# A nanobody against NATD1: reading the interface one side chain at a time

Let's begin with a phenylalanine. It sits on a strand of our target, Protein NATD1 from Drosophilinae, with its greasy ring available to a partner. Close by are the last residues of the chain shown: an acid, a tyrosine, two greasy residues and a lysine. Our binder is a nanobody, and the question is which of its side chains suit this patch.

One caution first: a structure-prediction model supplies both the structures and the verdicts you'll hear, and nothing has been measured in a lab.

Target, Protein NATD1: MNYALGLGEERSYGTHIVIRHTRDRFYTDINEIRAELQYTIRDGVMTIRSTNVPKELGGHGIGKLLAKAALDYALLNGQFIVIKCRFVQYYIDKYEPQYAEYILK

Starting nanobody: QVQLQESGGGLVQPGGSLRLSCAASGSTVSSFVVGWYRQAPGKQREPVAISQRRSPPLYAEPVKGRFTISRDNAQNKVYLQMNSLKPEDTAVYYCWLLDQRTDEESWGQGTQVTVSS

In silico complex, binder last:
């Protein structure tokens, strides 16, 4: 189930981005192009390993949505978080410092 | 190889307190990330509190404000002070240690905590 891209309303422009989730990634497919965040979970700790937003999907806040989805999922499931991805660390530092109290450094 | 031994578990009434102790041997705890995990019957093992070397400790949300992790480097011990205990805290508690240089983990054998009226 996929929705149209939500620019800025993310989406202030009437489109919607749907973030989907598997055992090892959060992703969205837009015009058959995939942006994704990869992770692993072991013993109540989510390790966020990479975020890949293809150039074609850049500038629409998709990386932030992927990061937020993964972080919120970890907190909902009572998990601590290890960040191996510079983008997600930047995202937390700049926009969402409240996640810092769950980050194992 | 670091060896860990927990003590201090037991039966306590709701609202009570316990202090768990973890004695380490084979190396000093000051060199490691150390912490406590717990496993309740029928549930997966979960982190409770983690003492980091150069950052503030981390606490699982259900225990924040009630549990405090600390170290005693002179005695090579790690403690978990558990206050305002609830039946939901009933579990086997494990001392845990991580060497971040090698990713090697060490686990204790566990100590039972039972919170029941």
């Amino acid at each position: 189930m996929n929705y149209a891209l939500g620019l800025g309303e993310e989406r202030s422009y009437g489109t919607h981005i749907v973030i989907r989730h598997t055992r090892d990634r959060f992703y969205t497919d837009i015009n058959e192009i995939r942006a994704e965040l990869q992770y692993t979970i072991r013993d109540g700790v989510m390790t966020i390993r990479s975020t890949n937003v293809p150039k074609e999907l850049g500038g629409h806040g998709i990386g932030k949505l992927l990061a937020k989805a993964a972080l919120d999922y970890a907190l909902l499931n009572g998990q601590f978080i290890v960040i191996k991805c510079r983008f997600v660390q930047y995202y937390i530092d700049k926009y969402e410092p409240q996640y810092a109290e769950y980050i194992l450094k | 190889q670091v060896q860990l031994q927990e003590s201090g578990g037991g039966l306590v009434q709701p609202g009570g307190s316990l202090r768990l102790s973890c004695a380490a041997s084979g190396s000093t705890v000051s060199s490691f990330v150390v912490g406590w995990y717990r496993q309740a019957p029928g549930k997966q093992r979960e982190p409770v509190a983690i003492s980091q070397r150069r950052s503030p400790p981390l606490y699982a949300e259900p225990v924040k404000g009630r549990f405090t992790i600390s170290r005693d480097n002179a005695q090579n011990k790690v403690y978990l002070q558990m206050n305002s205990l609830k039946p939901e805290d009933t579990a086997v508690y494990y001392c845990w240690l991580l060497d971040q240089r090698t990713d090697e983990e060490s686990w204790g054998q566990g100590t039972q905590v039972t919170v029941s009226s």

Numbering simply runs along each chain, so it isn't a standard antibody scheme.

That phenylalanine is the target's Phe80. In the starting model, the binder's Pro47, Ile50 and Leu58 pack against it. Leu58 also reaches the target's Ile103 and Leu104. The binder's Gln52 and Gln100 hydrogen-bond to the backbone of the target's Lys105, while its Glu61 and Lys64 engage the target's Glu101 and Tyr102. At the other edge sits the target's Asp43, met by the binder's Tyr37 and Arg45, with the binder's Glu105 close by and carrying the same negative charge.

Each step makes an edit to the best design so far, and we compare the two.

## Leu58Val

If Leu58Val is introduced, the predicted verdict for binding is a large impairment, so the starting design stays. Residue 58 is in the binder's second loop, where leucine packs on the target's Phe80, Ile103 and Leu104. With valine, the model can't settle on a placement, so there are no new contacts to read. Valine is just as greasy but smaller, and probably fills this pocket less well.

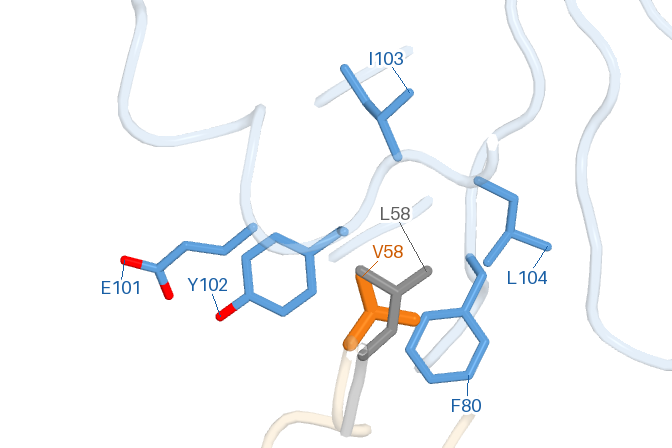
Leu58Val beside the target's Phe80, Glu101, Tyr102, Ile103 and Leu104, with the old side chain in gray, the new one in orange and the target's residues in blue. Only one of the repeated predictions is pictured each time, with dashes for its possible hydrogen bonds; the text counts only contacts that most of the models share.

## Gln52Met

Introduced into this binder, Gln52Met is a predicted setback for binding, and a large one. The starting design stays. Gln52, also in the second loop, does two jobs: it packs on the target's Leu104 and its side chain hydrogen-bonds to the backbone of Lys105. Methionine is similar in length and greasy enough for the leucine, but it lacks the amide. Losing that polar partner may be what costs us the confident placement.

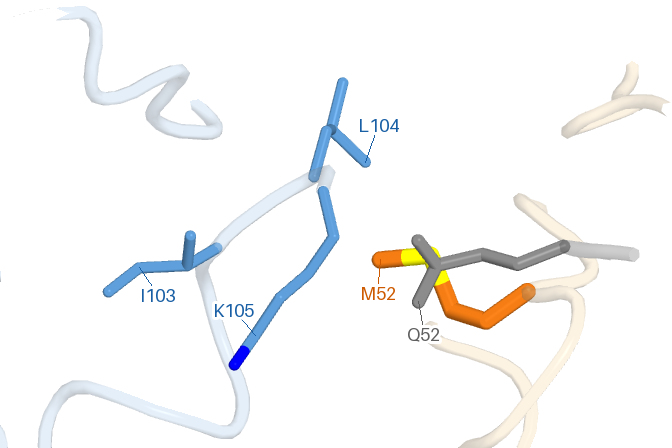
Gln52Met beside the target's Ile103, Leu104 and Lys105.

## Ser55Lys

Scoring Ser55Lys suggests much poorer predicted binding to the target, and the edit is not kept. Ser55 sits at the rim of the second loop, where it only grazes the target's Lys105. Swap in lysine and the modelled complex no longer has a trustworthy arrangement. The likely reason is charge: this puts a positive side chain next to a positive residue of the target.

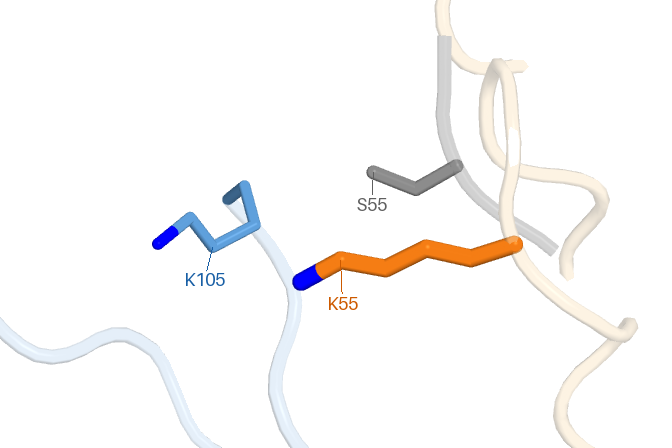
Ser55Lys beside the target's Lys105.

## Gln52Ala

Against the best design so far, Gln52Ala is predicted to leave a far poorer binder, so we still hold the starting design. Alanine keeps only a stub of the glutamine side chain. It can't make the hydrogen bond to the Lys105 backbone, and it offers little to the target's Leu104. The model finds no reliable pose, which fits the loss of both jobs at once.

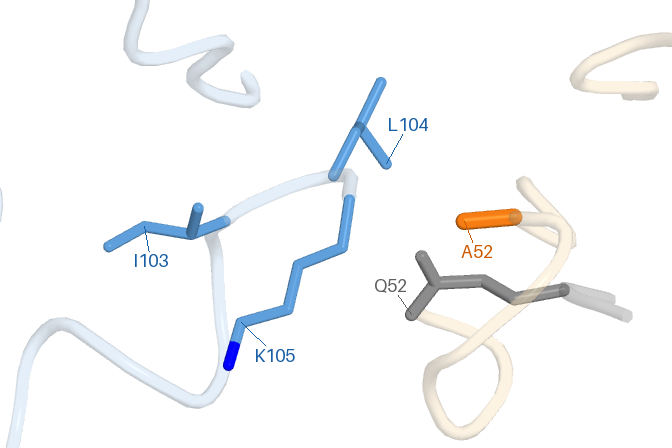
Gln52Ala beside the target's Ile103, Leu104 and Lys105.

## Leu58Phe

If we introduce Leu58Phe, the computed verdict is a large impairment, and the starting design remains in place. You might expect an aromatic ring to enjoy the company of the target's Phe80. Yet the model is unsure where the binder goes, and leucine's contacts with Phe80, Ile103 and Leu104 have no dependable replacement. Phenylalanine is bulkier and flatter than leucine, so a poor fit is a reasonable inference.

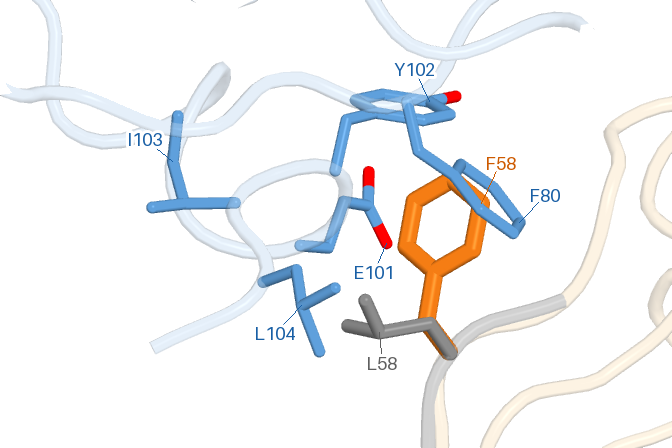
Leu58Phe, laid onto the earlier design's pose, beside the target's Phe80, Glu101, Tyr102, Ile103 and Leu104.

## Tyr59Leu

Introduced into this binder, Tyr59Leu is a predicted neutral change for binding, and we don't carry it forward. Tyr59 is next door to Leu58 but does far less, with only light contact to the target's Phe80 and Tyr102. Leucine keeps the faint touch on Phe80 and gives up the one on Tyr102. With so little at stake before or after, a flat result is no surprise.

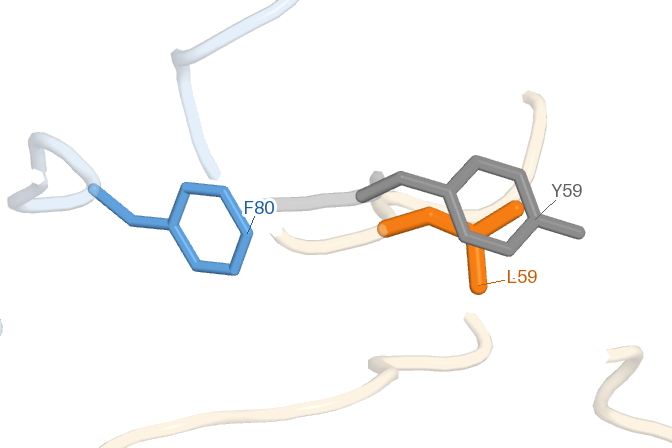
Tyr59Leu beside the target's Phe80.

## Ser55Asp

Scoring Ser55Asp suggests better predicted binding to the target, by a clear margin, and this edit becomes the best design so far. Serine merely brushes the target's Lys105, whereas aspartate packs against it. An acid near a lysine is favorable chemistry, the reverse of the lysine we tried here earlier. Do note that the model shows packing, not a salt bridge, so the role of charge remains an inference.

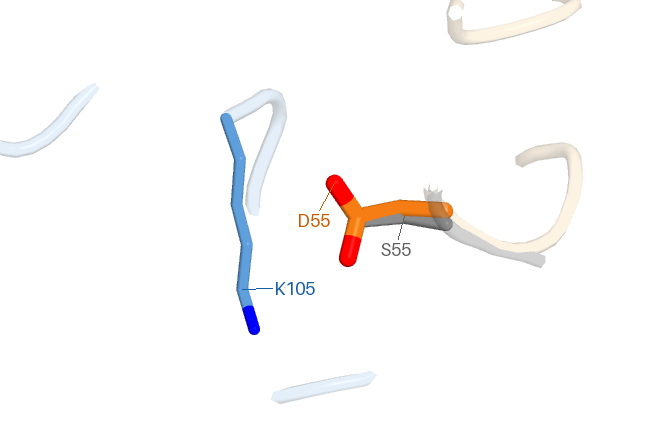
Ser55Asp beside the target's Lys105.

## Glu105Lys

Against the best design so far, which now carries Asp55, Glu105Lys is predicted to leave a poorer binder. It isn't kept. Residue 105 is in the binder's third loop. In the current model Glu105 forms a salt bridge with the target's Arg42, while sitting near Asp43, which shares its negative charge. Lysine gives up that salt bridge and instead hydrogen-bonds to the backbone of the target's Gly78. A positive side chain is a poor match for Arg42, but the whole pose shifts too, so we can't pin the loss on one contact.

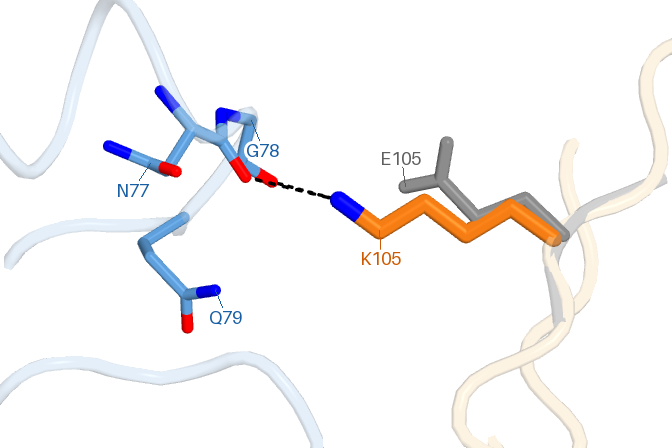
Glu105Lys, with the old binder laid onto the new pose, beside the target's Asn77, Gly78 and Gln79.

## Gln52Ile

If Gln52Ile goes in, the predicted verdict for binding is a large impairment, and the Asp55 design stays. Isoleucine could plausibly satisfy the target's Leu104, grease against grease. What it can't do is hydrogen-bond to the Lys105 backbone as glutamine does. The model again offers no placement to rely on, and the missing polar group is the simplest explanation.

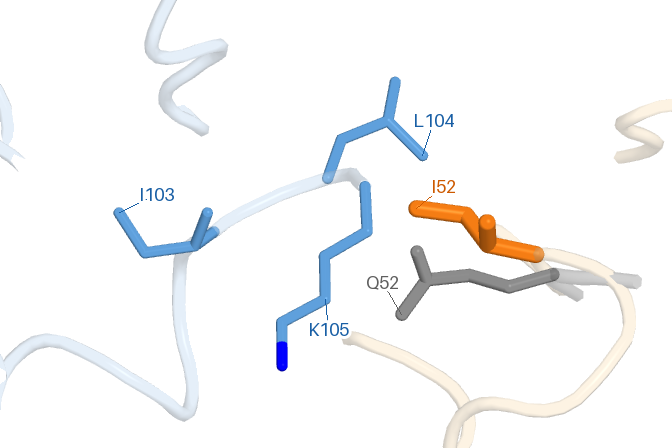
Gln52Ile, laid onto the earlier design's pose, beside the target's Ile103, Leu104 and Lys105.

## Ile50Val

Introduced into this binder, Ile50Val is a predicted setback for binding, plain but not drastic, so we leave it behind. Ile50 lies at the start of the second loop region and packs on the target's Phe80. Valine keeps that contact and even adds one with Leu104. On paper that looks like a gain, so the contacts don't explain the result.

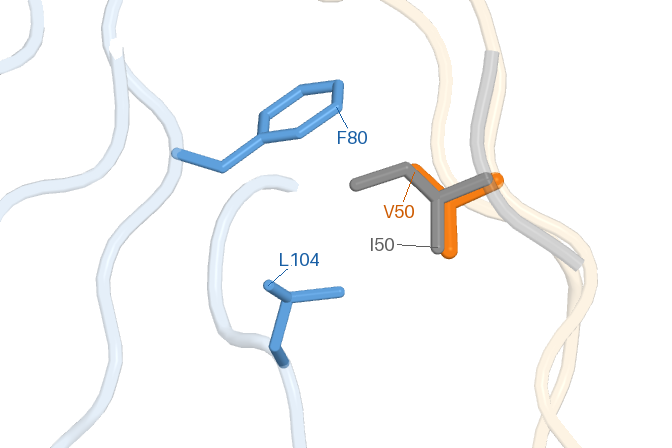
Ile50Val beside the target's Phe80 and Leu104.

## Leu58Glu

Scoring Leu58Glu suggests far poorer predicted binding to the target, and the Asp55 design holds its place. Here the edit swaps a greasy side chain for a charged one, facing the target's Phe80, Ile103 and Leu104. Those residues offer an acid nothing in return for leaving water, and the target's own acid, Glu101, is in the neighborhood. The model can't commit to a pose.

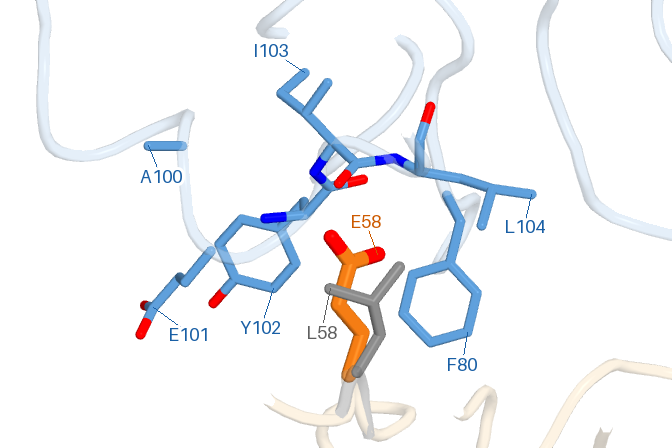
Leu58Glu, laid onto the earlier design's pose, beside the target's Phe80, Ala100, Glu101, Tyr102, Ile103 and Leu104.

## Gln52Ser

Against the best design so far, Gln52Ser is predicted to leave a much poorer binder, and it is dropped. Serine is polar, so in principle it can still hydrogen-bond. But it is much shorter than glutamine, and probably can't cover the target's Leu104 and reach the Lys105 backbone as well. No dependable placement comes back, so polarity alone doesn't seem to be enough.

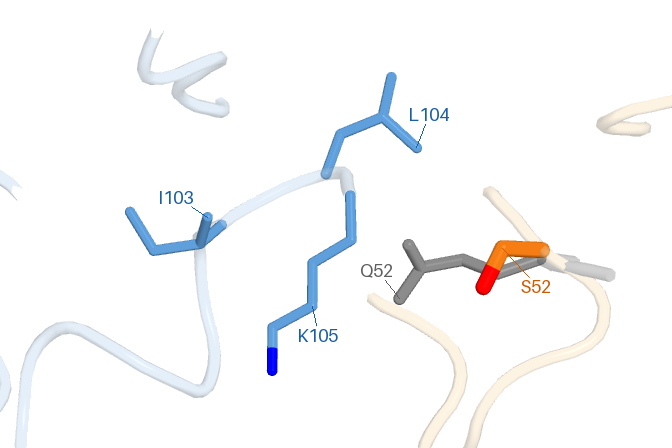
Gln52Ser, laid onto the earlier design's pose, beside the target's Ile103, Leu104 and Lys105.

## Tyr59Glu

If Tyr59Glu is introduced, the predicted verdict for binding is impairment, of ordinary size, and the Asp55 design stays. In that design Tyr59 has only a glancing contact with the target's Phe80, and glutamate has much the same. The contact list therefore says little. One possible reason is that a charged group is less at ease than tyrosine or leucine beside a greasy ring.

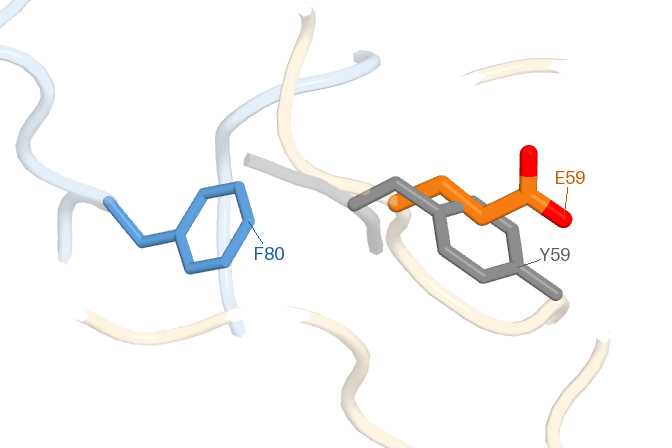
Tyr59Glu beside the target's Phe80.

## Gln100Thr

Introduced into this binder, Gln100Thr is a large predicted setback for binding, and we don't keep it. Gln100 belongs to the third loop, and its side chain hydrogen-bonds to the backbone of the target's Lys105, the same residue whose backbone Gln52 holds. Threonine is polar too, but shorter, so it may fail to reach. The model gives no settled pose to check that against.

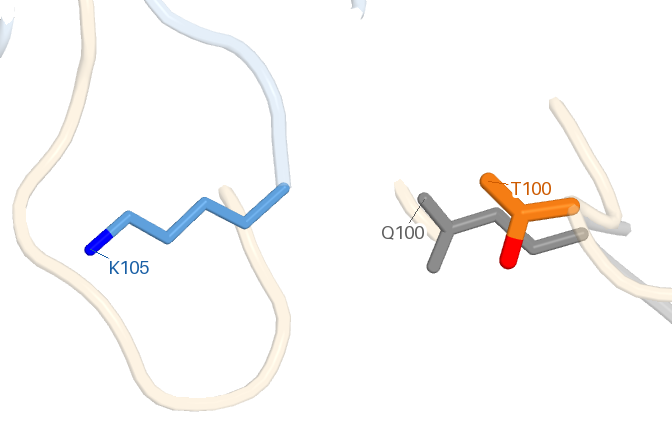
Gln100Thr, laid onto the earlier design's pose, beside the target's Lys105.

## Glu105Asn

Scoring Glu105Asn suggests far better predicted binding to the target, and the edit becomes part of the best design so far. Glu105 has a salt bridge with the target's Arg42 but crowds the like-charged Asp43. Asparagine hydrogen-bonds to Asp43 instead. Around it, the binder's Asp103 takes over Arg42, with a salt bridge and a backbone hydrogen bond, and the binder's Trp107 packs on Asp43. The binder's Arg45 loses its salt bridge with Asp43. A neutral polar side chain clashes in charge with neither Arg42 nor Asp43, which may be why it does better here than glutamate or lysine.

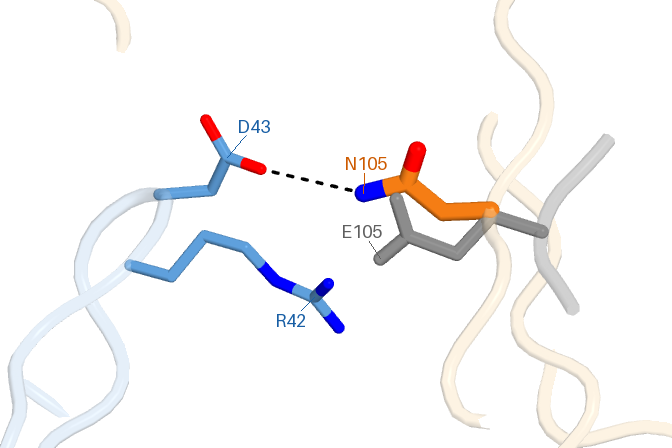
Glu105Asn beside the target's Arg42 and Asp43.

## Leu58Val, with Asp55 and Asn105 in place

Against the best design so far, Leu58Val is predicted to leave a poorer binder, by a plain margin, and it isn't kept. This time the model does place the valine. It still packs on the target's Phe80, Tyr102 and Leu104, but leucine's contact with Ile103 is gone. Nearby, the binder's Ile50 gains Leu104 and its Ala60 gains Phe80, while its Val33 loses Leu104 and its Glu61 comes close to the like-charged Glu101. The smaller side chain probably fills the space less completely.

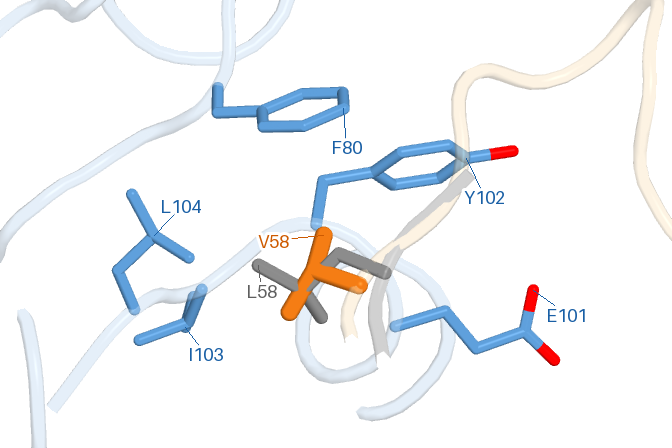
Leu58Val in the newer design, beside the target's Phe80, Glu101, Tyr102, Ile103 and Leu104.

## Gln52Asp

If we introduce Gln52Asp, the predicted verdict for binding is a large impairment, and the design with Asp55 and Asn105 stands. Aspartate is shorter than glutamine and has a charge where glutamine has a neutral amide. It is a poor companion for the target's Leu104, and the model finds no firm pose. An acid helps at residue 55, then, but that doesn't carry over to residue 52.

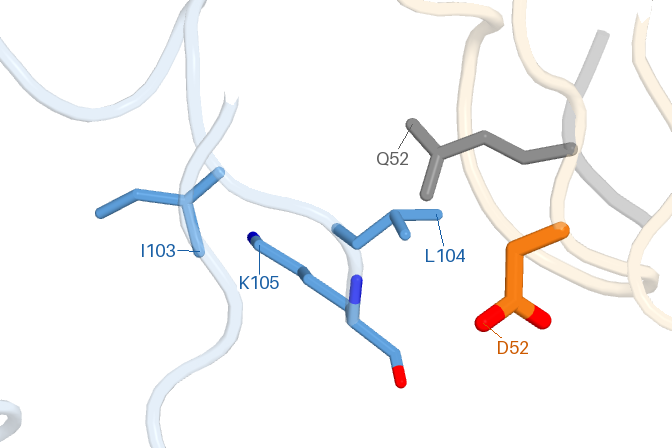
Gln52Asp beside the target's Ile103, Leu104 and Lys105.

## Leu58Asp

Introduced into this binder, Leu58Asp is a large predicted setback for binding, and it is not carried forward. Leucine here packs on the target's Phe80, Tyr102, Ile103 and Leu104. Aspartate is both smaller and charged, so it probably suits that greasy setting badly, and the model loses its confident placement.

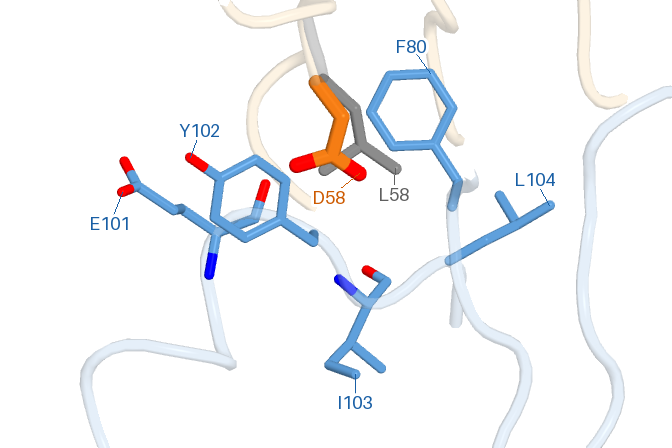
Leu58Asp, laid onto the earlier design's pose, beside the target's Phe80, Glu101, Tyr102, Ile103 and Leu104.

## Where the design ends up

The overall best design carries two edits, Ser55Asp and Glu105Asn. It is predicted to be a far better binder than the starting nanobody, and its modelled interface is confident.

Final nanobody: QVQLQESGGGLVQPGGSLRLSCAASGSTVSSFVVGWYRQAPGKQREPVAISQRRDPPLYAEPVKGRFTISRDNAQNKVYLQMNSLKPEDTAVYYCWLLDQRTDENSWGQGTQVTVSS

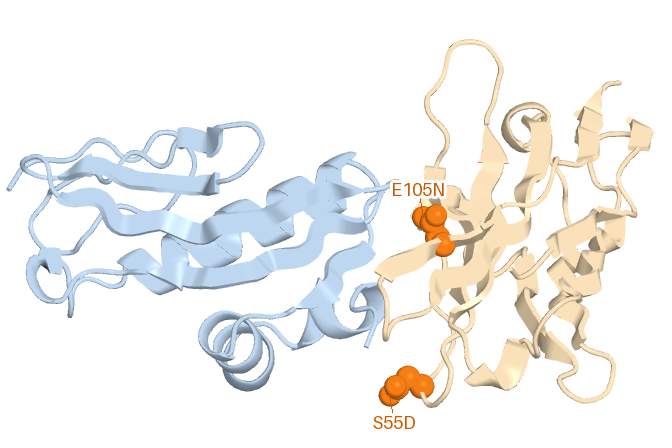
The whole final complex, with the target in pale blue, the binder in pale orange and the side chains that differ from the start shown as orange spheres.

## What this target wants from a binder

The predictions favor a greasy core built around the target's Phe80 and Leu104. Binder residue 58 is central to it and wants leucine: valine, phenylalanine and both acids all do worse. Residue 50 favors isoleucine over valine, though the contacts don't tell us why.

Beside that core, the predictions favor side chains that hold the backbone of the target's Lys105. Residue 52 wants glutamine, which combines length, a neutral polar end and contact with Leu104. Greasy, short and acidic replacements all fail there. Residue 100 also favors glutamine, although threonine is the only alternative tried.

At the edges, charge seems to matter most. Near the side chain of Lys105, residue 55 favors aspartate over serine, and lysine is one to avoid. Facing Arg42 and Asp43, residue 105 favors neutral, polar asparagine over either charge. Its gain arrives together with new contacts from the binder's Asp103 and Trp107, so we can't say how much each contributes. Residue 59 is more forgiving: leucine matches tyrosine, but glutamate does worse.

The binder's Tyr37, Pro47, Glu61 and Lys64 also touch the target in the final model. None of them is varied here, so their importance remains an open question. So does the largest one, whether the real molecules bind at all.